Shaping a nanobody against a LysR-type helix-turn-helix protein

The target is an HTH LysR-type domain-containing protein from Pseudomonadota: MDTKWLEDFVSLAETRSFSRSAQLRHITQSAFSRRIQSLEAWAGTDLINRSSYPTTLTPAGEVLHAKALELLQSLQSIKSEMKDEHDPKSDNHPA

The starting binder is a nanobody: QVQLQESGGGLVQPGGSLRLSCAASGTNSLIGKVGWYRQAPGKERELVASIGFLGETEYAESVEGRFTISRDNVKNTLYLQMNSLKPEDTAMYYCRDNYRESWGQGTQVTVSS

This is the structural model for those sequences.
């Protein structure tokens, strides 16, 4: 499982369009679709209702969407914390 | 459940600038695609700008080049930098979580000579 697959999935949930998300992610639609299928293979279930237009999420897809936002935010927070440790005088003030 | 709090509105002269903020809080409050909307008296609420979780932006034509939307996913906060303000930008500005279809309370922006 690759974090790029989670990013692709979050984009698809937002655009509800394979072609639009592929464009935004700067890859071909076929590559985008394969990454979504890889994520579904990893999950062991369908995440996308392909019979619907615009594209919708399955119940499992809804769960993954909420968790994907949490995981991606946590990675961004960890990255921010590592920069603060290397630059102790930067933005380390309480809000 | 997400709760949205806008701030940064006020009275400003034409050509001035304001920066709006929208803080999201609550249980499971991480925001995906979010946006700023505005409603002038007697008009329908309209999209001003939106931004996806990964940073992709869209702008209304009337504000493109003058307004900049941004977000901080670590702080779960959305911003709108408004430059070169015009009287027609006068409106109540609302933050919206597009996925949950949740709205903030709004912040008033008034541009008057």
């Amino acid at each position: 499982m690759d974090t790029k697959w989670l990013e692709d999935f979050v984009s698809l949930a937002e655009t509800r369009s394979f072609s639009r998300s592929a464009q935004l992610r700067h890859i071909t639609q076929s590559a985008f679709s394969r990454r979504i299928q890889s994520l579904e293979a990893w999950a062991g279930t369908d995440l996308i209702n392909r019979s619907s237009y615009p594209t919708t999420l399955t119940p499992a897809g809804e769960v993954l969407h909420a968790k994907a936002l949490e995981l991606l935010q946590s990675l961004q927070s960890i990255k921010s914390e590592m920069k603060d440790e290397h630059d102790p005088k930067s933005d380390n003030h309480p809000a | 459940q997400v709760q949205l709090q806008e701030s940064g509105g006020g009275l400003v002269q034409p050509g001035g600038s304001l920066r709006l903020s929208c803080a999201a809080s609550g249980t499971n409050s991480l925001i995906g695609k979010v946006g700023w909307y505005r409603q002038a008296p007697g008009k329908e609420r309209e999209l001003v700008a939106s931004i996806g979780f990964l940073g992709e932006t869209e702008y209304a034509e009337s504000v493109e080049g003058r307004f900049t939307i941004s977000r901080d996913n670590v702080k779960n906060t959305l911003y709108l930098q408004m430059n070169s303000l015009k009287p027609e930008d006068t409106a109540m500005y609302y933050c919206r979580d597009n996925y949950r279809e949740s709205w903030g309370q709004g912040t008033q922006v008034t541009v008057s000579s």

The site lies on the target's helices, where nonpolar Val10, Leu69 and Leu72 sit among polar residues such as Glu14, Glu70 and Gln73. The nanobody, numbered sequentially, meets it with all three CDR loops and part of its framework. All structures and binding effects here are computed, not measured. Each step mutates the template, the best design so far.

The first step puts histidine in place of Phe53 in the binder's CDR2, which is expected to weaken the complex greatly. Phenylalanine rests against target Val10, Leu69, Leu72 and Gln73, while its backbone hydrogen-bonds to Glu14. With histidine, no reliable binding arrangement emerges. A smaller, polar ring probably suits this greasy patch poorly.

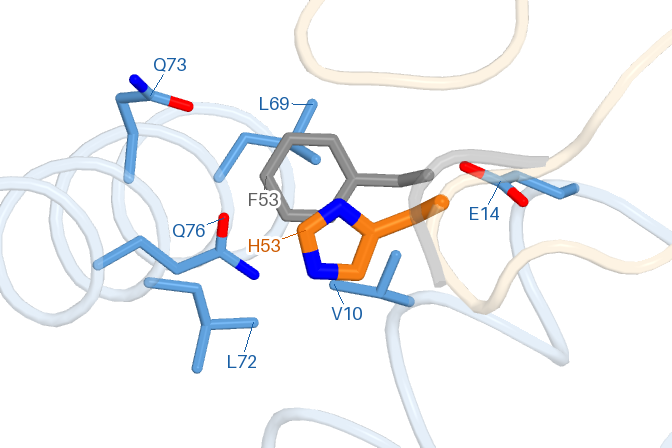
Histidine (orange) in place of Phe53 (gray), with target residues in blue, including Val10, Leu69 and Leu72. These views use one predicted model apiece and draw its polar contacts as dashes; some don't hold up in repeat predictions, and the text doesn't count them.

With glycine in place of Glu58 in CDR2, predicted affinity holds about steady, and the template stays. Glutamate forms a salt bridge with target Arg20, whereas glycine makes no lasting contact. The bridge appears dispensable, as charge pairs exposed to water often are.

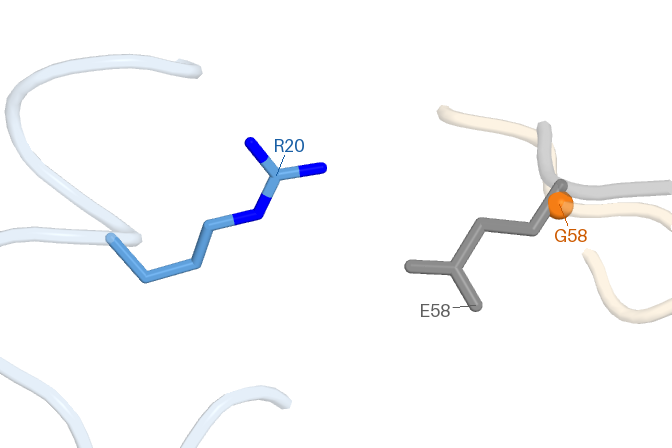
Glycine in place of Glu58, with target Arg20.

Leucine in place of Ile31 in CDR1, together with tryptophan in place of Phe53, lowers predicted binding sharply. Ile31 only grazes target Leu69, while Phe53 is closely surrounded, and the variant cannot be placed with confidence. The larger ring may not fit, though this step cannot separate the two mutations.

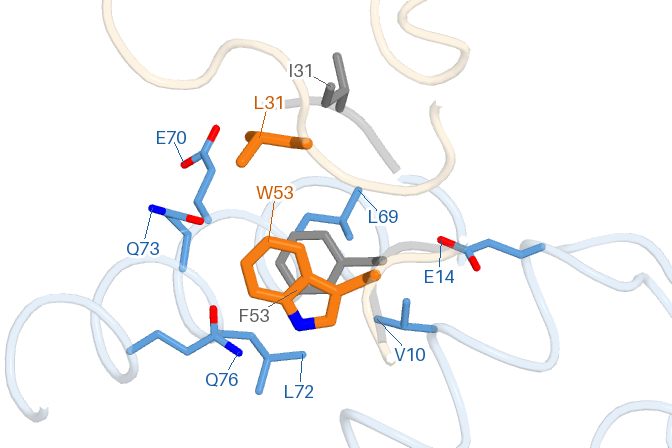
Tryptophan in place of Phe53 and leucine in place of Ile31, with target Val10, Leu69 and Leu72.

The next variant has valine in place of Leu30 in CDR1, and its computed binding is far stronger than the template's. Both side chains lie against target Leu69, Glu70 and Gln73, but the binder's framework Asn73 now gains a backbone hydrogen bond with target Gln73. The shorter valine may let the nanobody settle closer while keeping a nonpolar contact. This variant becomes the template.

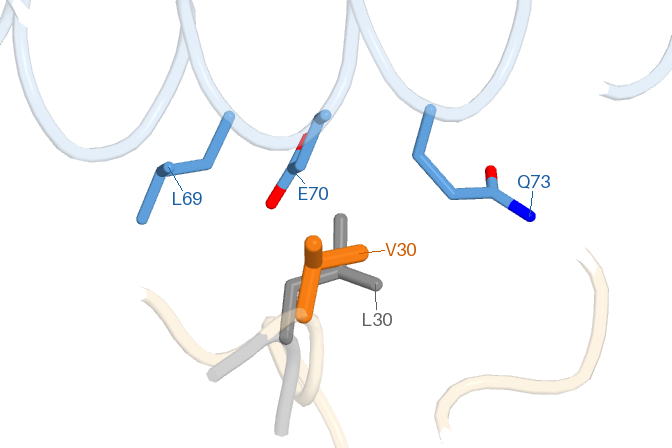
Valine in place of Leu30, with target Leu69, Glu70 and Gln73.

Lysine in place of Val30 is expected to weaken the complex greatly. It still meets target Glu70 and Gln73 but loses Leu69, and a salt bridge regained between binder Glu58 and target Arg20 does not compensate. Despite the neighboring acid, the position seems to need a compact nonpolar group.

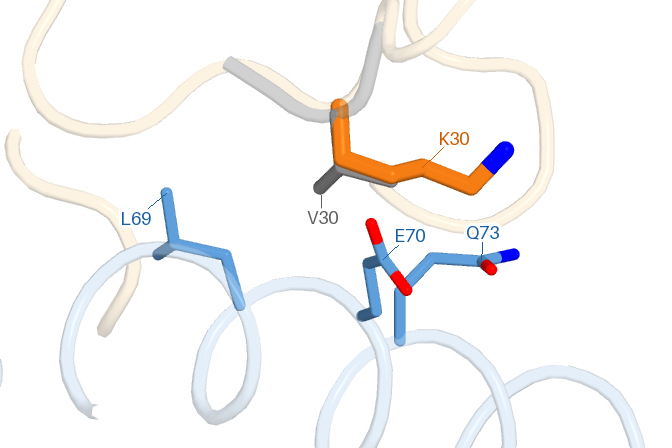
Lysine in place of Val30, with target Leu69, Glu70 and Gln73.

When glycine stands in place of Glu101 in CDR3, predicted affinity is little changed, and the mutation is not kept. Neither residue holds a contact with the target. Binder Glu58 again pairs with target Arg20, without evident benefit.

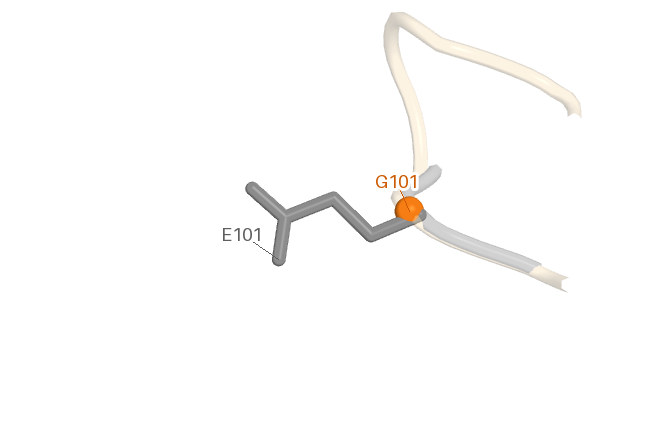
Glycine in place of Glu101, with no target residue close enough to show.

Leucine in place of Ile31, now with aspartate in place of Glu56 in CDR2, raises predicted binding. Position 31 still only brushes target Leu69. Asp56 keeps glutamate's contact with target Leu24, but gives up a salt bridge to Arg20 and lies near the like charge of Glu14. Meanwhile, binder Tyr99 trades a hydrogen bond to target Glu62 for packing against Ala66 and Leu69. That packing may outweigh the poorer charge pairing, but neither mutation can be credited alone. Both enter the template.

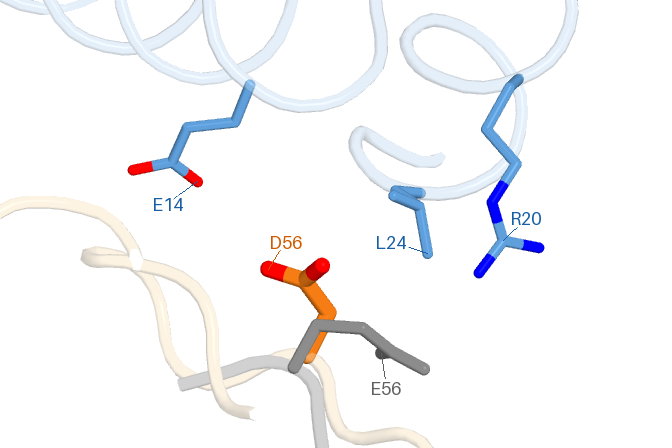
Aspartate in place of Glu56, with target Glu14, Arg20 and Leu24.

A variant with tyrosine in place of both Lys33 in CDR1 and Phe53 is predicted to bind far more weakly than the template. Both original residues make backbone hydrogen bonds to target Glu14, and Lys33 also leans against it. The variant finds no dependable fit. Crowding, the lost positive charge or a hydroxyl on the nonpolar patch could each contribute.

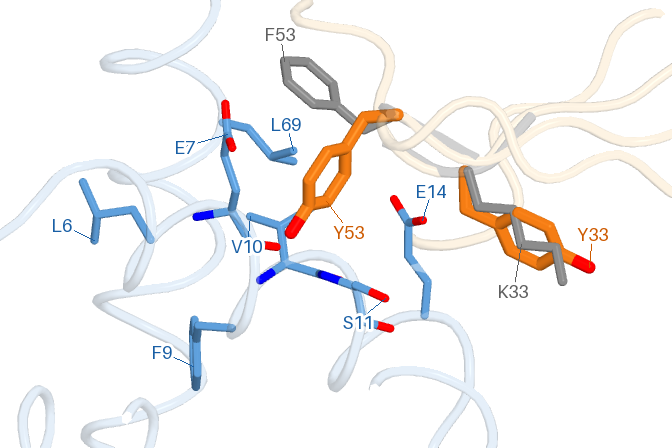
Tyrosines in place of Lys33 and Phe53, laid onto the template's pose, with target Val10, Glu14 and Leu69.

Phenylalanine in place of Leu31, with aspartate in place of Tyr99 in CDR3, is expected to weaken the complex. Position 31 remains at the fringe of target Leu69. Tyrosine lies along target His65, Ala66 and Leu69, but the short aspartate scarcely reaches His65 and Leu69. Lost packing and a negative charge near target Glu62 are plausible causes, although Phe31 may share responsibility.

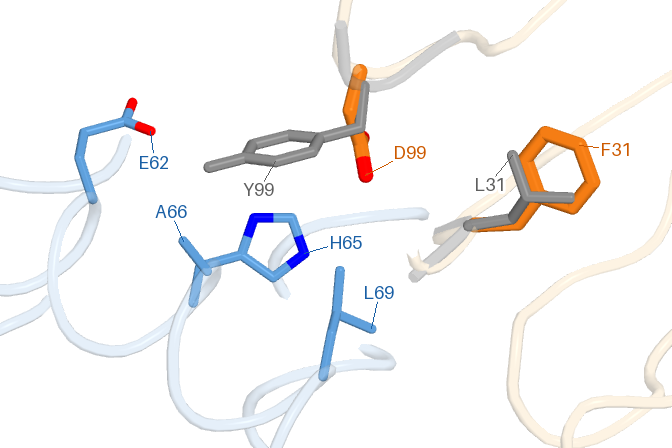
Aspartate in place of Tyr99 and phenylalanine in place of Leu31, with target Glu62, His65, Ala66 and Leu69.

With tyrosine in place of Asp56, predicted affinity stays about level. Tyrosine removes the like charge near target Glu14, keeps the Leu24 contact, and hydrogen-bonds to Arg25 and the Leu24 backbone. However, binder Lys33 loses its hydrogen bond to target Glu14, and binder Phe53 loses touch with target Val10. Gains and losses seem to cancel, and Asp56 stays.

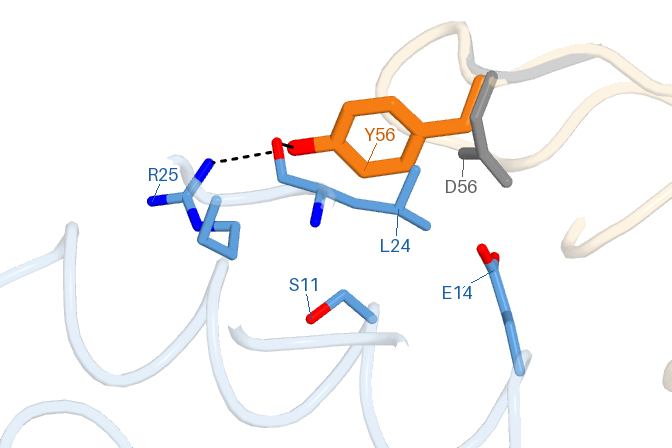
Tyrosine in place of Asp56, with target Glu14, Leu24 and Arg25.

Glycine in place of Asn28 in CDR1, combined with aspartate in place of Phe53, lowers predicted binding steeply. Asn28 has only a glancing contact with target Glu70, and the variant yields no trustworthy complex. Aspartate is the likelier cause, since it swaps the ring for a charge beside nonpolar residues and target Glu14, but its effect is not isolated.

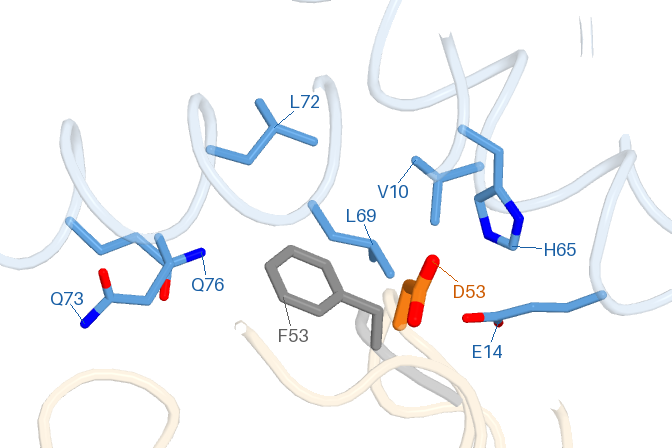
Aspartate in place of Phe53, laid onto the template's pose, with target Val10, Glu14, Leu69 and Leu72.

The variant with isoleucine in place of Phe53 has far weaker computed binding than the template. Isoleucine keeps the backbone bond to target Glu14 and touches Leu69, but misses Val10, Leu72 and Gln73. Binder Lys33 and Val74 also lose their backbone hydrogen bonds to the target. Nonpolar character alone seems insufficient without the ring's breadth.

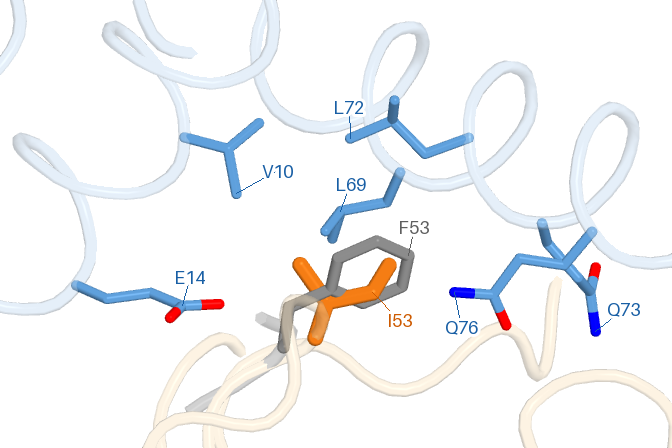
Isoleucine in place of Phe53, with target Val10, Leu69, Leu72 and Gln73.

Tyrosine in place of Phe53, with serine in place of Tyr99, is expected to weaken the complex greatly. Tyr53 preserves most of the ring's contacts and hydrogen-bonds to the backbone of target Gln73, while Ser99 loses target Ala66 and Leu69 and only skims His65. In the framework, Asn73 loses its hydrogen bond to target Gln76, and Val74 parts from target Ser77. The added hydroxyl may shift the binder, but the lost CDR3 packing could matter as much.

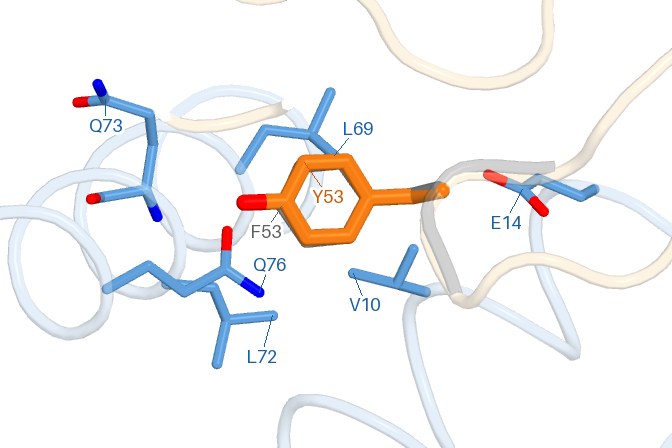
Tyrosine in place of Phe53, with target Val10, Leu69, Leu72 and Gln73.

With arginine in place of Tyr99, predicted affinity rises. Its long side chain keeps the packing against target His65 and Ala66, though not Leu69, and binder Asn28 now rests on target Glu70. The positive charge may suit the nearby target Glu62, although no salt bridge is seen. Arg99 joins the template.

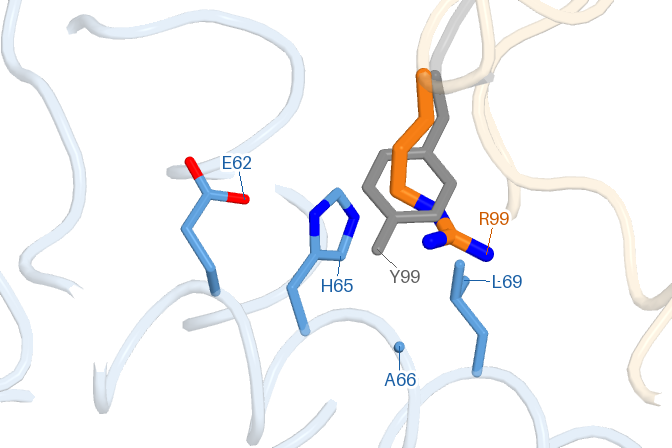
Arginine in place of Tyr99, with target Glu62, His65, Ala66 and Leu69.

Tyrosine in place of Ser29 in CDR1, with glycine in place of Glu101, keeps predicted binding about steady. Neither position engages the target before or after, and binder Asn28 slips off target Glu70 at no apparent cost. The template stays.

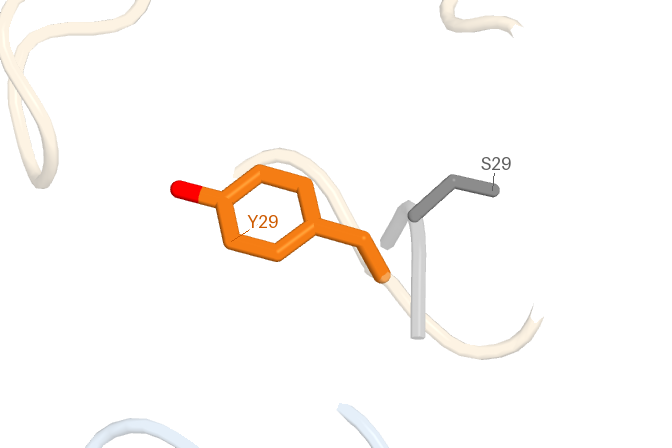
Tyrosine in place of Ser29, with no target residue close enough to show.

The variant with only tyrosine in place of Ser29 is predicted to bind on a par with the template, and is set aside. The ring, like serine, finds no partner. Binder Asn28 loses target Glu70 and binder Arg99 loses target Ala66, suggesting that these contacts contribute little.

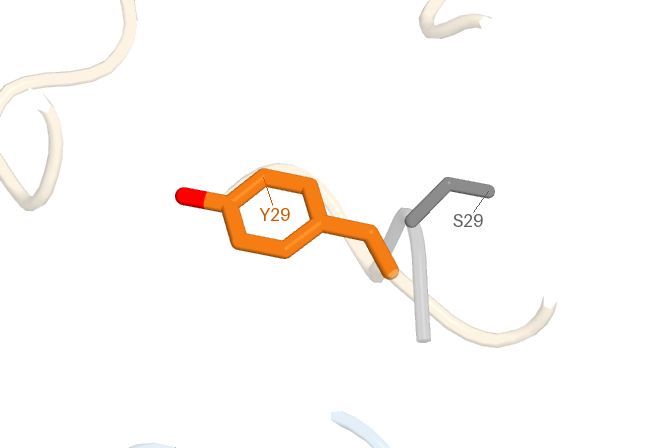
Tyrosine in place of Ser29 as a single mutation, with no target residue in range.

Glycine in place of Glu101, on its own, is expected to leave the complex essentially unchanged. Again neither residue has a stable target contact, and glutamate is retained.

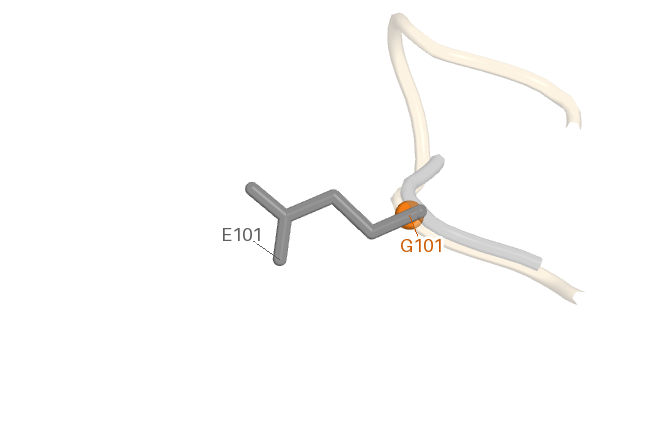
Glycine in place of Glu101, with no target residue in range.

The best design carries Val30, Leu31, Asp56 and Arg99. It has a confidently modelled interface and is predicted to bind far better than the starting nanobody: QVQLQESGGGLVQPGGSLRLSCAASGTNSVLGKVGWYRQAPGKERELVASIGFLGDTEYAESVEGRFTISRDNVKNTLYLQMNSLKPEDTAMYYCRDNRRESWGQGTQVTVSS

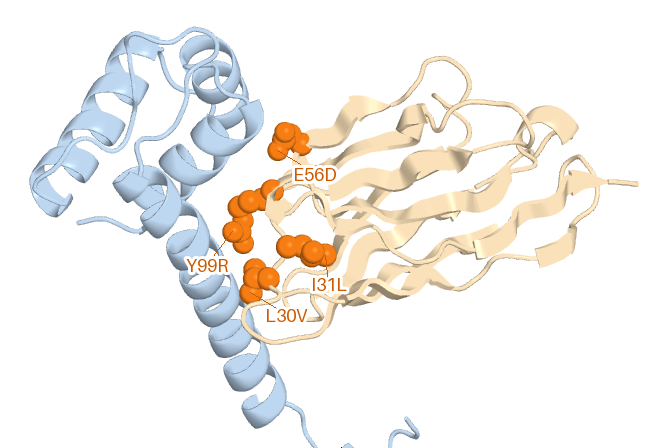
The final complex, with the target pale blue, the binder pale orange and the mutated side chains as orange spheres.

For this target, the predictions favor phenylalanine at binder position 53, spanning target Val10, Leu69, Leu72 and Gln73. Histidine and isoleucine each fare much worse there, as does every pair of mutations involving tryptophan, tyrosine or aspartate at that position. Position 30 favors compact, nonpolar valine against target Leu69, Glu70 and Gln73, over both leucine and lysine. Position 99 favors a long side chain along target His65, with arginine ahead of tyrosine, while short aspartate and serine appear only in paired variants predicted to bind less well.

Around these, the favored model keeps binder Lys33 against target Glu14, binder Leu54 against target Glu7 and Arg25, and framework Asn73 and Val74 along the target helix from Gln73 to Ser80, though none is tested alone. Leu31 and Asp56 are favored as a pair, and position 56 also accepts tyrosine. Positions 29, 58 and 101 tolerate the mutations tried. Overall, the predictions favor close-fitting side chains around target Leu69 and discourage trading that packing for extra salt bridges or hydrogen bonds.